# Reading a nanobody interface with XisI

The starting design is a nanobody directed at the XisI protein from Cyanophyceae.

Target: MDTLEHHRQIIRSVIDEYHQLNLNAPDPAIESVCVFDDIRDNYLLLLMGWQGSERIKSVMIHVRLHNNKFWIEEDWTEDGVATDLLQAGIEHNKIVLAFHPPQLRQHTEFAVT

Starting nanobody: QVQLQESGGGVVGPGGSLRLACAFSGRITDDYIIAWFRQTPGEERDFVAAIKWSDGSTSYGDFVEGRFTITRDNAKNTVNLQMNFLKPEDTADYYCAAFSSRSPSRLQWYWGQGTQVTVSS

Co-folded model of the target and the binder:
Amino acid sequence: MDTLEHHRQIIRSVIDEYHQLNLNAPDPAIESVCVFDDIRDNYLLLLMGWQGSERIKSVMIHVRLHNNKFWIEEDWTEDGVATDLLQAGIEHNKIVLAFHPPQLRQHTEFAVT
Amino acid sequence: QVQLQESGGGVVGPGGSLRLACAFSGRITDDYIIAWFRQTPGEERDFVAAIKWSDGSTSYGDFVEGRFTITRDNAKNTVNLQMNFLKPEDTADYYCAAFSSRSPSRLQWYWGQGTQVTVSS
């Protein structure tokens, strides 16, 4: 299994665990949905539903695999997807906190690009 | 927990200056980054400036073009934004934010309520 397929397996597993947590603590107004695009390497966890007449539609997690790195475009988890990636053996220099403006990334412990 | 409060906003003519302050309640640890963002109605927040609490290293948004200076005051537990040569385009709500350099998610950000800066021609 090449490195890219290994990274795909890691991020699918990480996001699926958050999905399972949502299923174990269900909110009847909110559906948790995984979207895994292995062709363009986008991995998302969406929250969707209706509260009365209000549409709920948000991205809880969005990770891209690009240039041999994990680009975390969105992350509303408590402990961070990056934490799970580190525990799976991914190094800090392979993780970009892309929800930060590029100028802020130099101040973090993660990769700039 | 860290609570943030901005002050120093107001109305100024073009070319004028304002000094914004961000005051913290609670202890700021060495791994915190303090940042200013700004927002006009209907738009997303733009990055203005940041300073790392531990070593004082700074970064700025491209539109700042050397006109603003971010500094820290450890004794007063504040971060200041000196804004010089203000333009009408700088009119916005200015927000202070704090997060750890080790923070891996957006949930660990602390935000103030904002202070309005108006540059009138």

Residues are numbered sequentially along each chain, without an antibody numbering scheme. The binder's CDR3 runs along the target's acidic stretch from Glu74 to Glu78, where binder Arg106 forms a salt bridge with Glu74. Binder Ile33, Phe37, Phe47 and Ser59 meet a second patch comprising target Pro101, Gln103, Leu104 and His107.

All structures and binding effects here are computed and would need experiments to confirm them. Each mutation is in the binder, and each mutant is compared with the working design, the best so far.

## Mutant 1

Q: Does Lys52Leu gain or lose predicted affinity?

A: Neither; predicted affinity is conserved. Lysine and leucine at this CDR2 position both only graze target His107, so there seems little to lose. Lys52 stays.

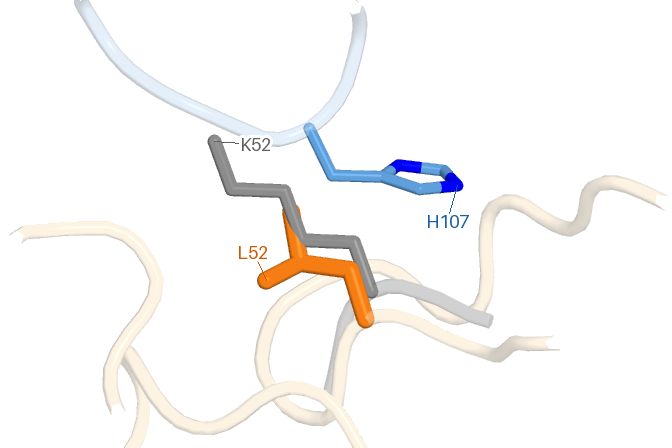
Lys52Leu beside target His107, with the old side chain gray, the new one orange and target residues blue. In every panel, a dashed line is a polar contact in that particular model; the description keeps to bonds found in a majority of the models.

## Mutant 2

Q: True or false: Ala50Asn is predicted to outperform the working design.

A: False, it is predicted to underperform. CDR2's alanine hardly reaches target Leu104 and His107, whereas asparagine packs against the first and hydrogen-bonds to the second. However, binder Ser59 loses its hold on His107, suggesting that the new bond merely displaces an existing one. Ala50 stays.

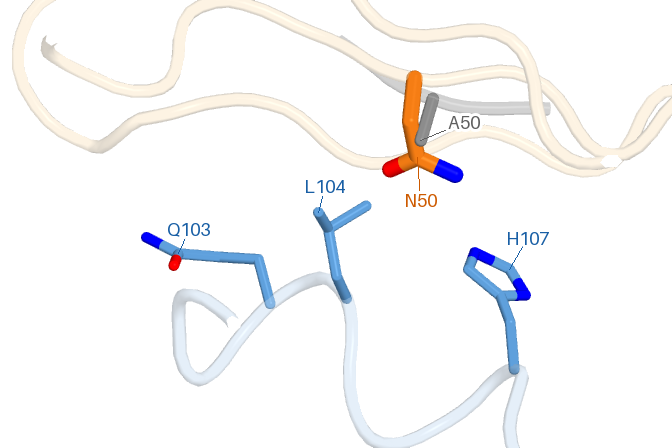
Ala50Asn with target Gln103, Leu104 and His107.

## Mutant 3

Q: Does Leu107His make the modelled binder stick better?

A: No, predicted binding stays roughly where it was. This CDR3 position trades packing on target Trp76 and Thr77 for packing on Glu78, apparently an even exchange. Leucine remains.

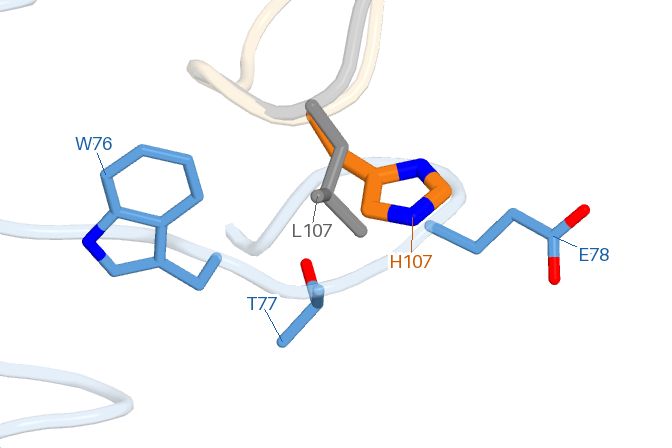
Leu107His with target Trp76, Thr77 and Glu78.

## Mutant 4

Q: Does Ser103Tyr make a better or a worse predicted binder?

A: A better one, by prediction. Serine in CDR3 only brushes target Leu97, while the larger tyrosine rests against Asp79. Binder Pro104 shifts from target Gly80 to hydrophobic Leu97 and Phe110, and binder Ser57 gains a hydrogen bond to target His107. The benefit may thus come partly from a reseated loop. This becomes the working design.

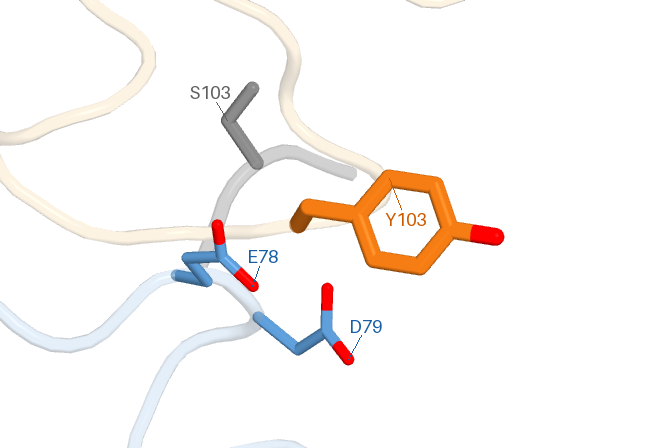
Ser103Tyr with target Glu78 and Asp79.

## Mutant 5

Q: With Lys52Arg and Tyr103Trp together, should we expect improvement?

A: No, expect a steep decline. Arginine keeps the hydrogen bond Lys52 now makes to the target's His107 backbone, and tryptophan still meets Asp79. Elsewhere, binder Phe37, Ser57 and Ser105 lose contacts. Extra bulk may disturb the fit, but neither mutation can be singled out, and both are dropped.

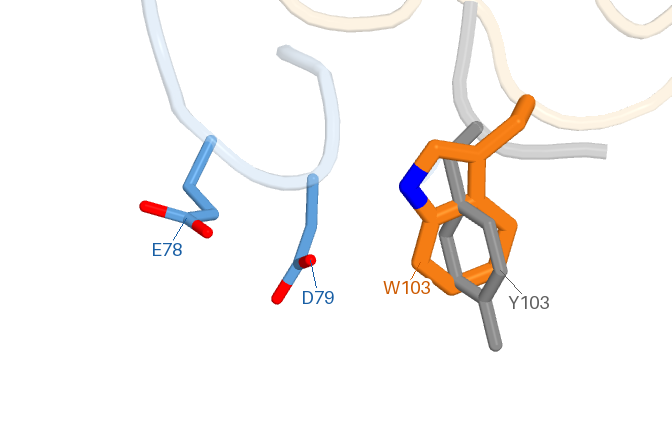
Tyr103Trp with target Glu78 and Asp79.

## Mutant 6

Q: Does Lys52Asn compromise predicted binding?

A: No, predicted binding is intact. Asparagine preserves the hydrogen bond to the target's His107 backbone, so a positive charge seems unnecessary here. With nothing gained, Lys52 stays.

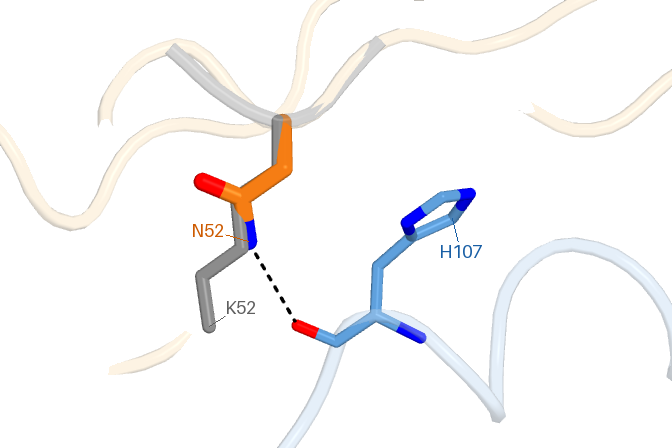
Lys52Asn beside target His107.

## Mutant 7

Q: Is Leu107Arg computed to gain or lose affinity?

A: It gains predicted affinity. Arginine retains leucine's packing on target Trp76 and Thr77 and adds packing and a salt bridge with Glu78. Its long, positively tipped chain plausibly serves both the aromatic and the acidic neighbor. Arg107 joins the working design.

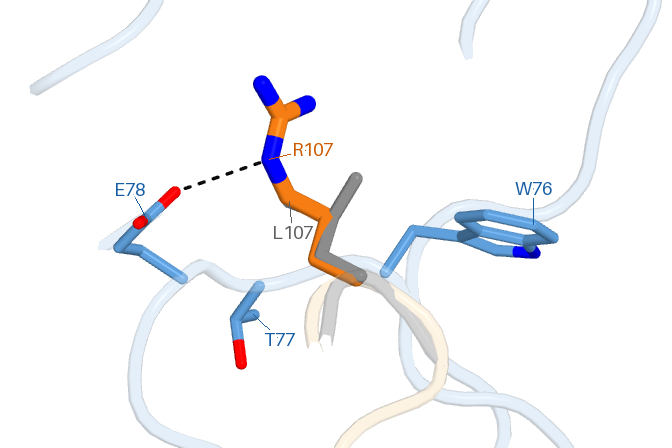
Leu107Arg with target Trp76, Thr77 and Glu78.

## Mutant 8

Q: True or false: Pro104Ser with Ser105Arg would outperform the working design in the model.

A: False, it is predicted to do far worse. Originally, proline packs on target Leu97 and Phe110, while serine touches Asp75 and hydrogen-bonds to the Thr77 backbone. The mutant cannot be placed reliably on the target, so its contacts offer no explanation. Both mutations are discarded.

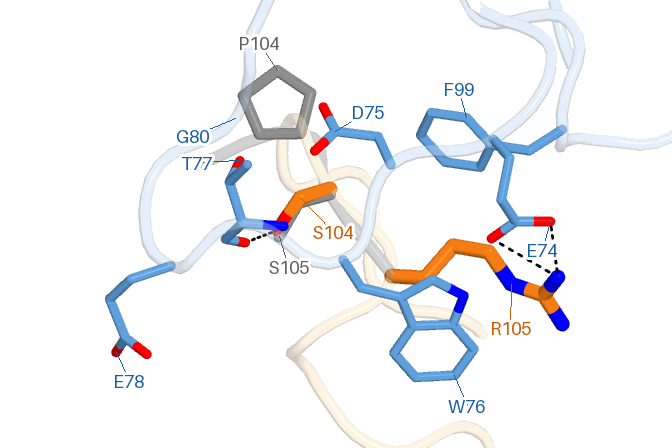
Pro104Ser and Ser105Arg with the target's Glu74 to Glu78 stretch, Gly80 and Phe99.

## Mutant 9

Q: Does Trp109Phe help the modelled binder hold on?

A: No, it weakens predicted binding. Both rings at this CDR3 position pack on target Phe99 and His100, but binder Phe37, Lys52 and Ser57 lose contacts. The larger tryptophan may support the surrounding interface, and it is kept.

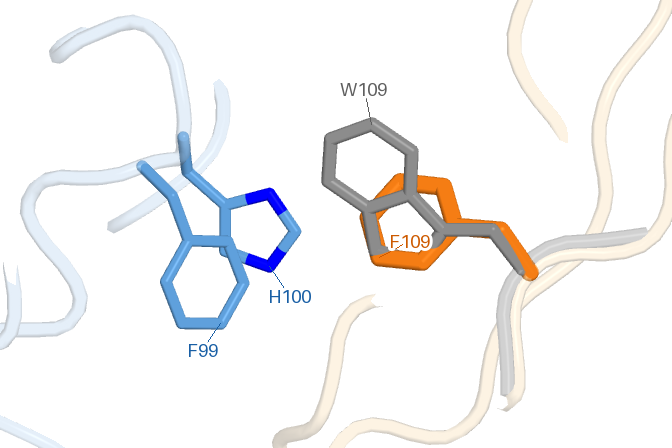
Trp109Phe with target Phe99 and His100.

## Mutant 10

Q: Is the Ile33Glu mutant predicted to be a better or a worse binder?

A: A far worse predicted binder. Glutamate in CDR1 still touches target His107, but binder Lys52 loses its packing there and Ser59 its bond to the target's Gln103 backbone. Burying a charge where isoleucine sat is probably costly. Ile33 stays.

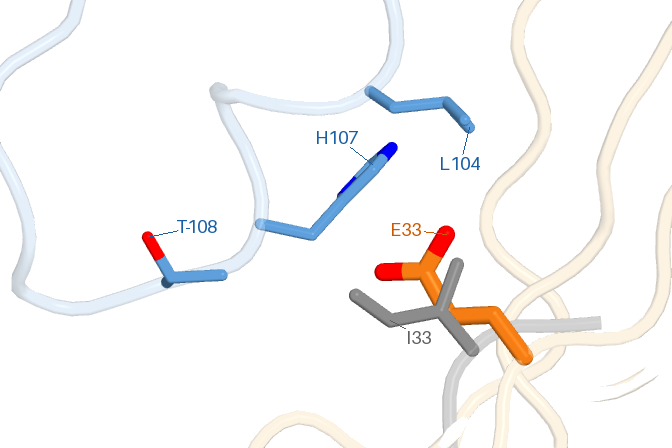
Ile33Glu with target Leu104, His107 and Thr108.

## Mutant 11

Q: If we introduce Pro104Tyr, should we expect improvement?

A: No, expect a large decline. Tyrosine keeps target Phe110, gives up Leu97, reaches Ala82 and Thr83, and hydrogen-bonds to Glu109. Meanwhile, binder Lys52 and Ser57 let go of target His107. Compact, rigid proline probably seats the loop better, and it is retained.

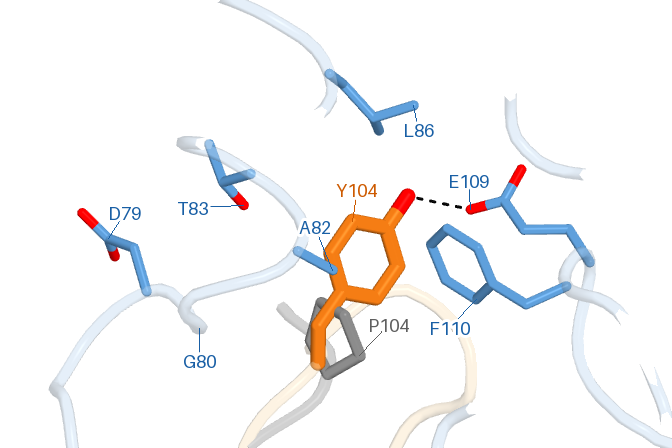
Pro104Tyr with target residues including Ala82, Thr83, Glu109 and Phe110.

## Mutant 12

Q: Does Arg107Tyr compromise binding in the model?

A: Yes, predicted binding suffers. Tyrosine covers the same target residues, Trp76, Thr77 and Glu78, but cannot form the salt bridge. This supports charge as arginine's advantage, and Arg107 stays.

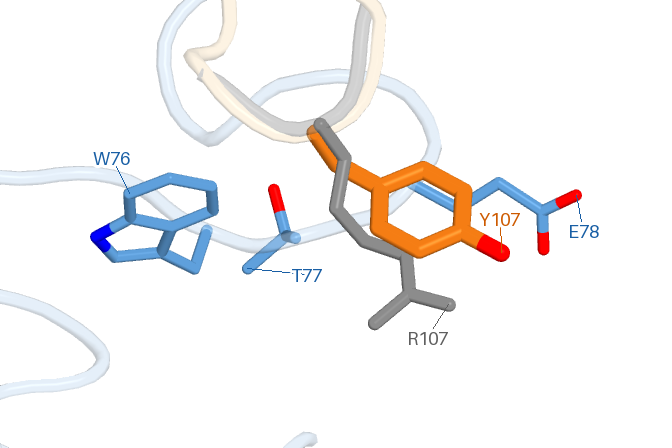
Arg107Tyr with target Trp76, Thr77 and Glu78.

## Mutant 13

Q: Does Tyr103Asn with Arg106Phe gain or lose predicted affinity?

A: It loses predicted affinity. Asparagine abandons target Asp79. Phenylalanine keeps arginine's packing on target Trp76 and Phe99, but loses the Glu74 salt bridge and the backbone bond with Asp75. Either change could be responsible, and neither is adopted.

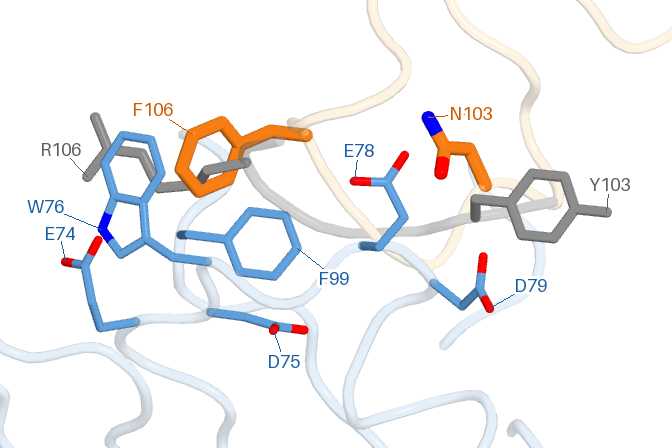
Arg106Phe and Tyr103Asn with target Glu74, Asp75, Trp76, Glu78, Asp79 and Phe99.

## Mutant 14

Q: True or false: Ser105Gln is expected to beat the working design.

A: False, it is expected to fall far behind. Glutamine reaches target Glu78, Asp79 and Gly80, swapping serine's bond to the Thr77 backbone for one to the Glu78 backbone. Binder Tyr103 loses Asp79, and contacts with target His107 thin out. The site seems to suit a small side chain, so Ser105 stays.

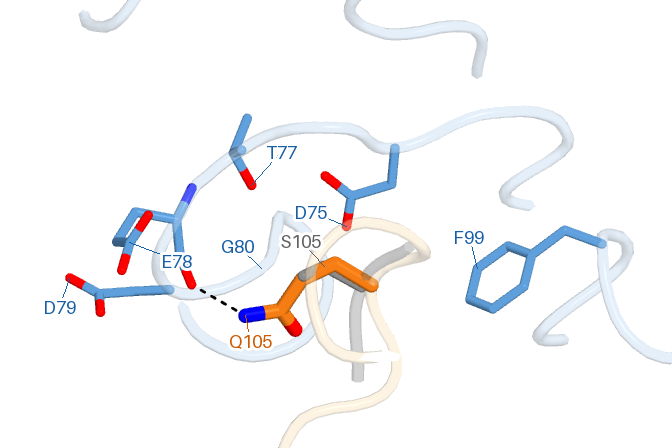
Ser105Gln with target Asp75, Thr77 to Gly80, and Phe99.

## Mutant 15

Q: Do Ala35Arg and Trp109Tyr together tighten predicted binding?

A: No, they weaken predicted binding. CDR1's alanine scarcely meets target Leu104, while arginine packs against it and bonds to its backbone. Tyrosine, however, gives up most of tryptophan's contact with target Phe99 and His100, and both framework phenylalanines leave Pro101. The effects cannot be separated, and both mutations are dropped.

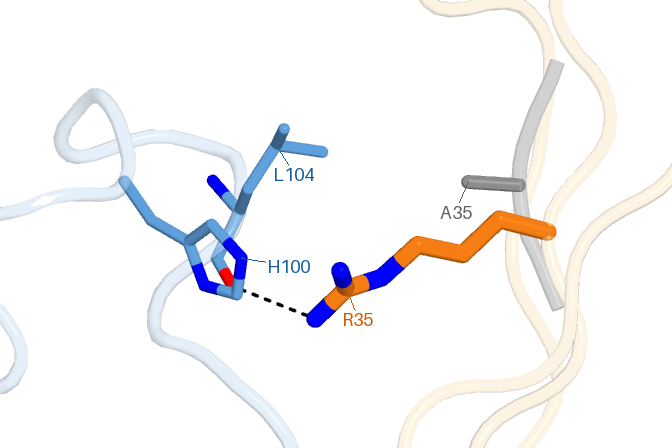
Ala35Arg with target His100 and Leu104.

## Mutant 16

Q: Do Ser54Gly and Gln108Arg make a better or a worse predicted binder?

A: A better predicted binder. Position 54 in CDR2 has no lasting target contact before or after. In CDR3, arginine keeps glutamine's bond to the target's Glu78 backbone and replaces a neutral hydrogen bond to Glu78 with salt bridges to Glu78 and Asp79. Charge pairing is a plausible reason, though neither mutation is tested alone. Both are carried forward.

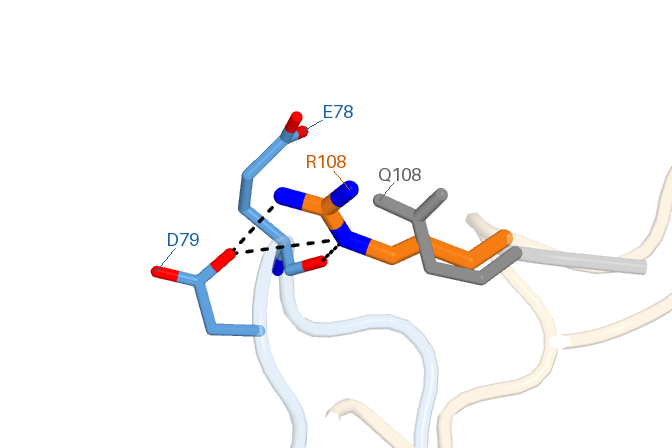
Gln108Arg with target Glu78 and Asp79.

## Mutant 17

Q: Should we expect Ser105Arg with Trp109Thr to improve the binder?

A: No, expect a sharp decline. Arginine moves onto target Glu78 and Asp79, forfeiting serine's contacts with Asp75 and Thr77 without forming a salt bridge. Threonine loses tryptophan's contact with His100, and the framework slips off target Pro101. Both positions have already proved sensitive, so either mutation may contribute. Neither is kept.

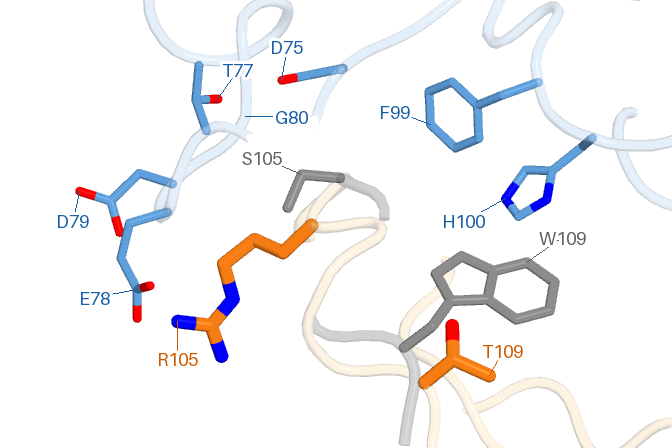
Ser105Arg and Trp109Thr with target Asp75, Thr77 to Gly80, Phe99 and His100.

## What this target wants

The best design is mutant 16, carrying Ser54Gly, Ser103Tyr, Leu107Arg and Gln108Arg. It is predicted to bind far better than the start, with a confidently modelled interface.

Final nanobody: QVQLQESGGGVVGPGGSLRLACAFSGRITDDYIIAWFRQTPGEERDFVAAIKWGDGSTSYGDFVEGRFTITRDNAKNTVNLQMNFLKPEDTADYYCAAFSSRYPSRRRWYWGQGTQVTVSS

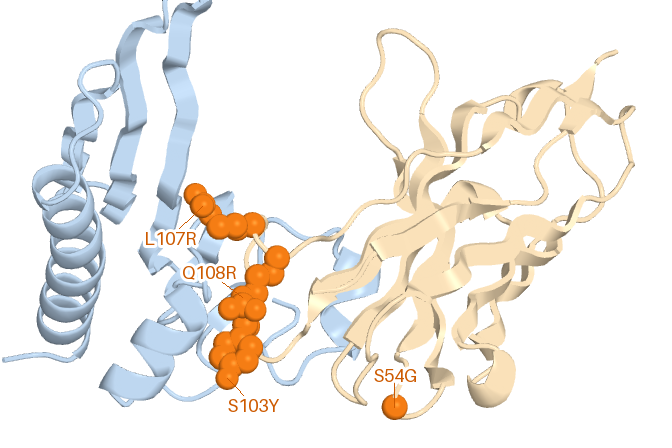
The final complex, with the target pale blue, the binder pale orange and side chains that differ from the start as orange spheres.

The predictions favor arginines at binder positions 106 to 108, facing target Glu74, Glu78 and Asp79. In the final model, Arg106 and Arg108 make the salt bridges, while Arg107 bonds to the target's Trp76 backbone and packs on Thr77 and Glu78.

Nearby, they favor tyrosine at binder position 103 against target Asp79, proline at 104 against Leu97 and Phe110, small polar serine at 105 bonding to the Thr77 backbone, and tryptophan at 109 against His100.

At the second patch, the favored design keeps binder Phe37 and Phe47 on target Pro101, with hydrophobic Ile33 and hydrogen-bonding Ser57 and Ser59 around target His107. Binder position 52 is more forgiving.

The predictions disfavor glutamate at binder position 33, asparagine at 50, bulk at 104 or 105, and smaller side chains at 109. Added contacts tend not to pay when they loosen the existing hold on target Pro101 or His107.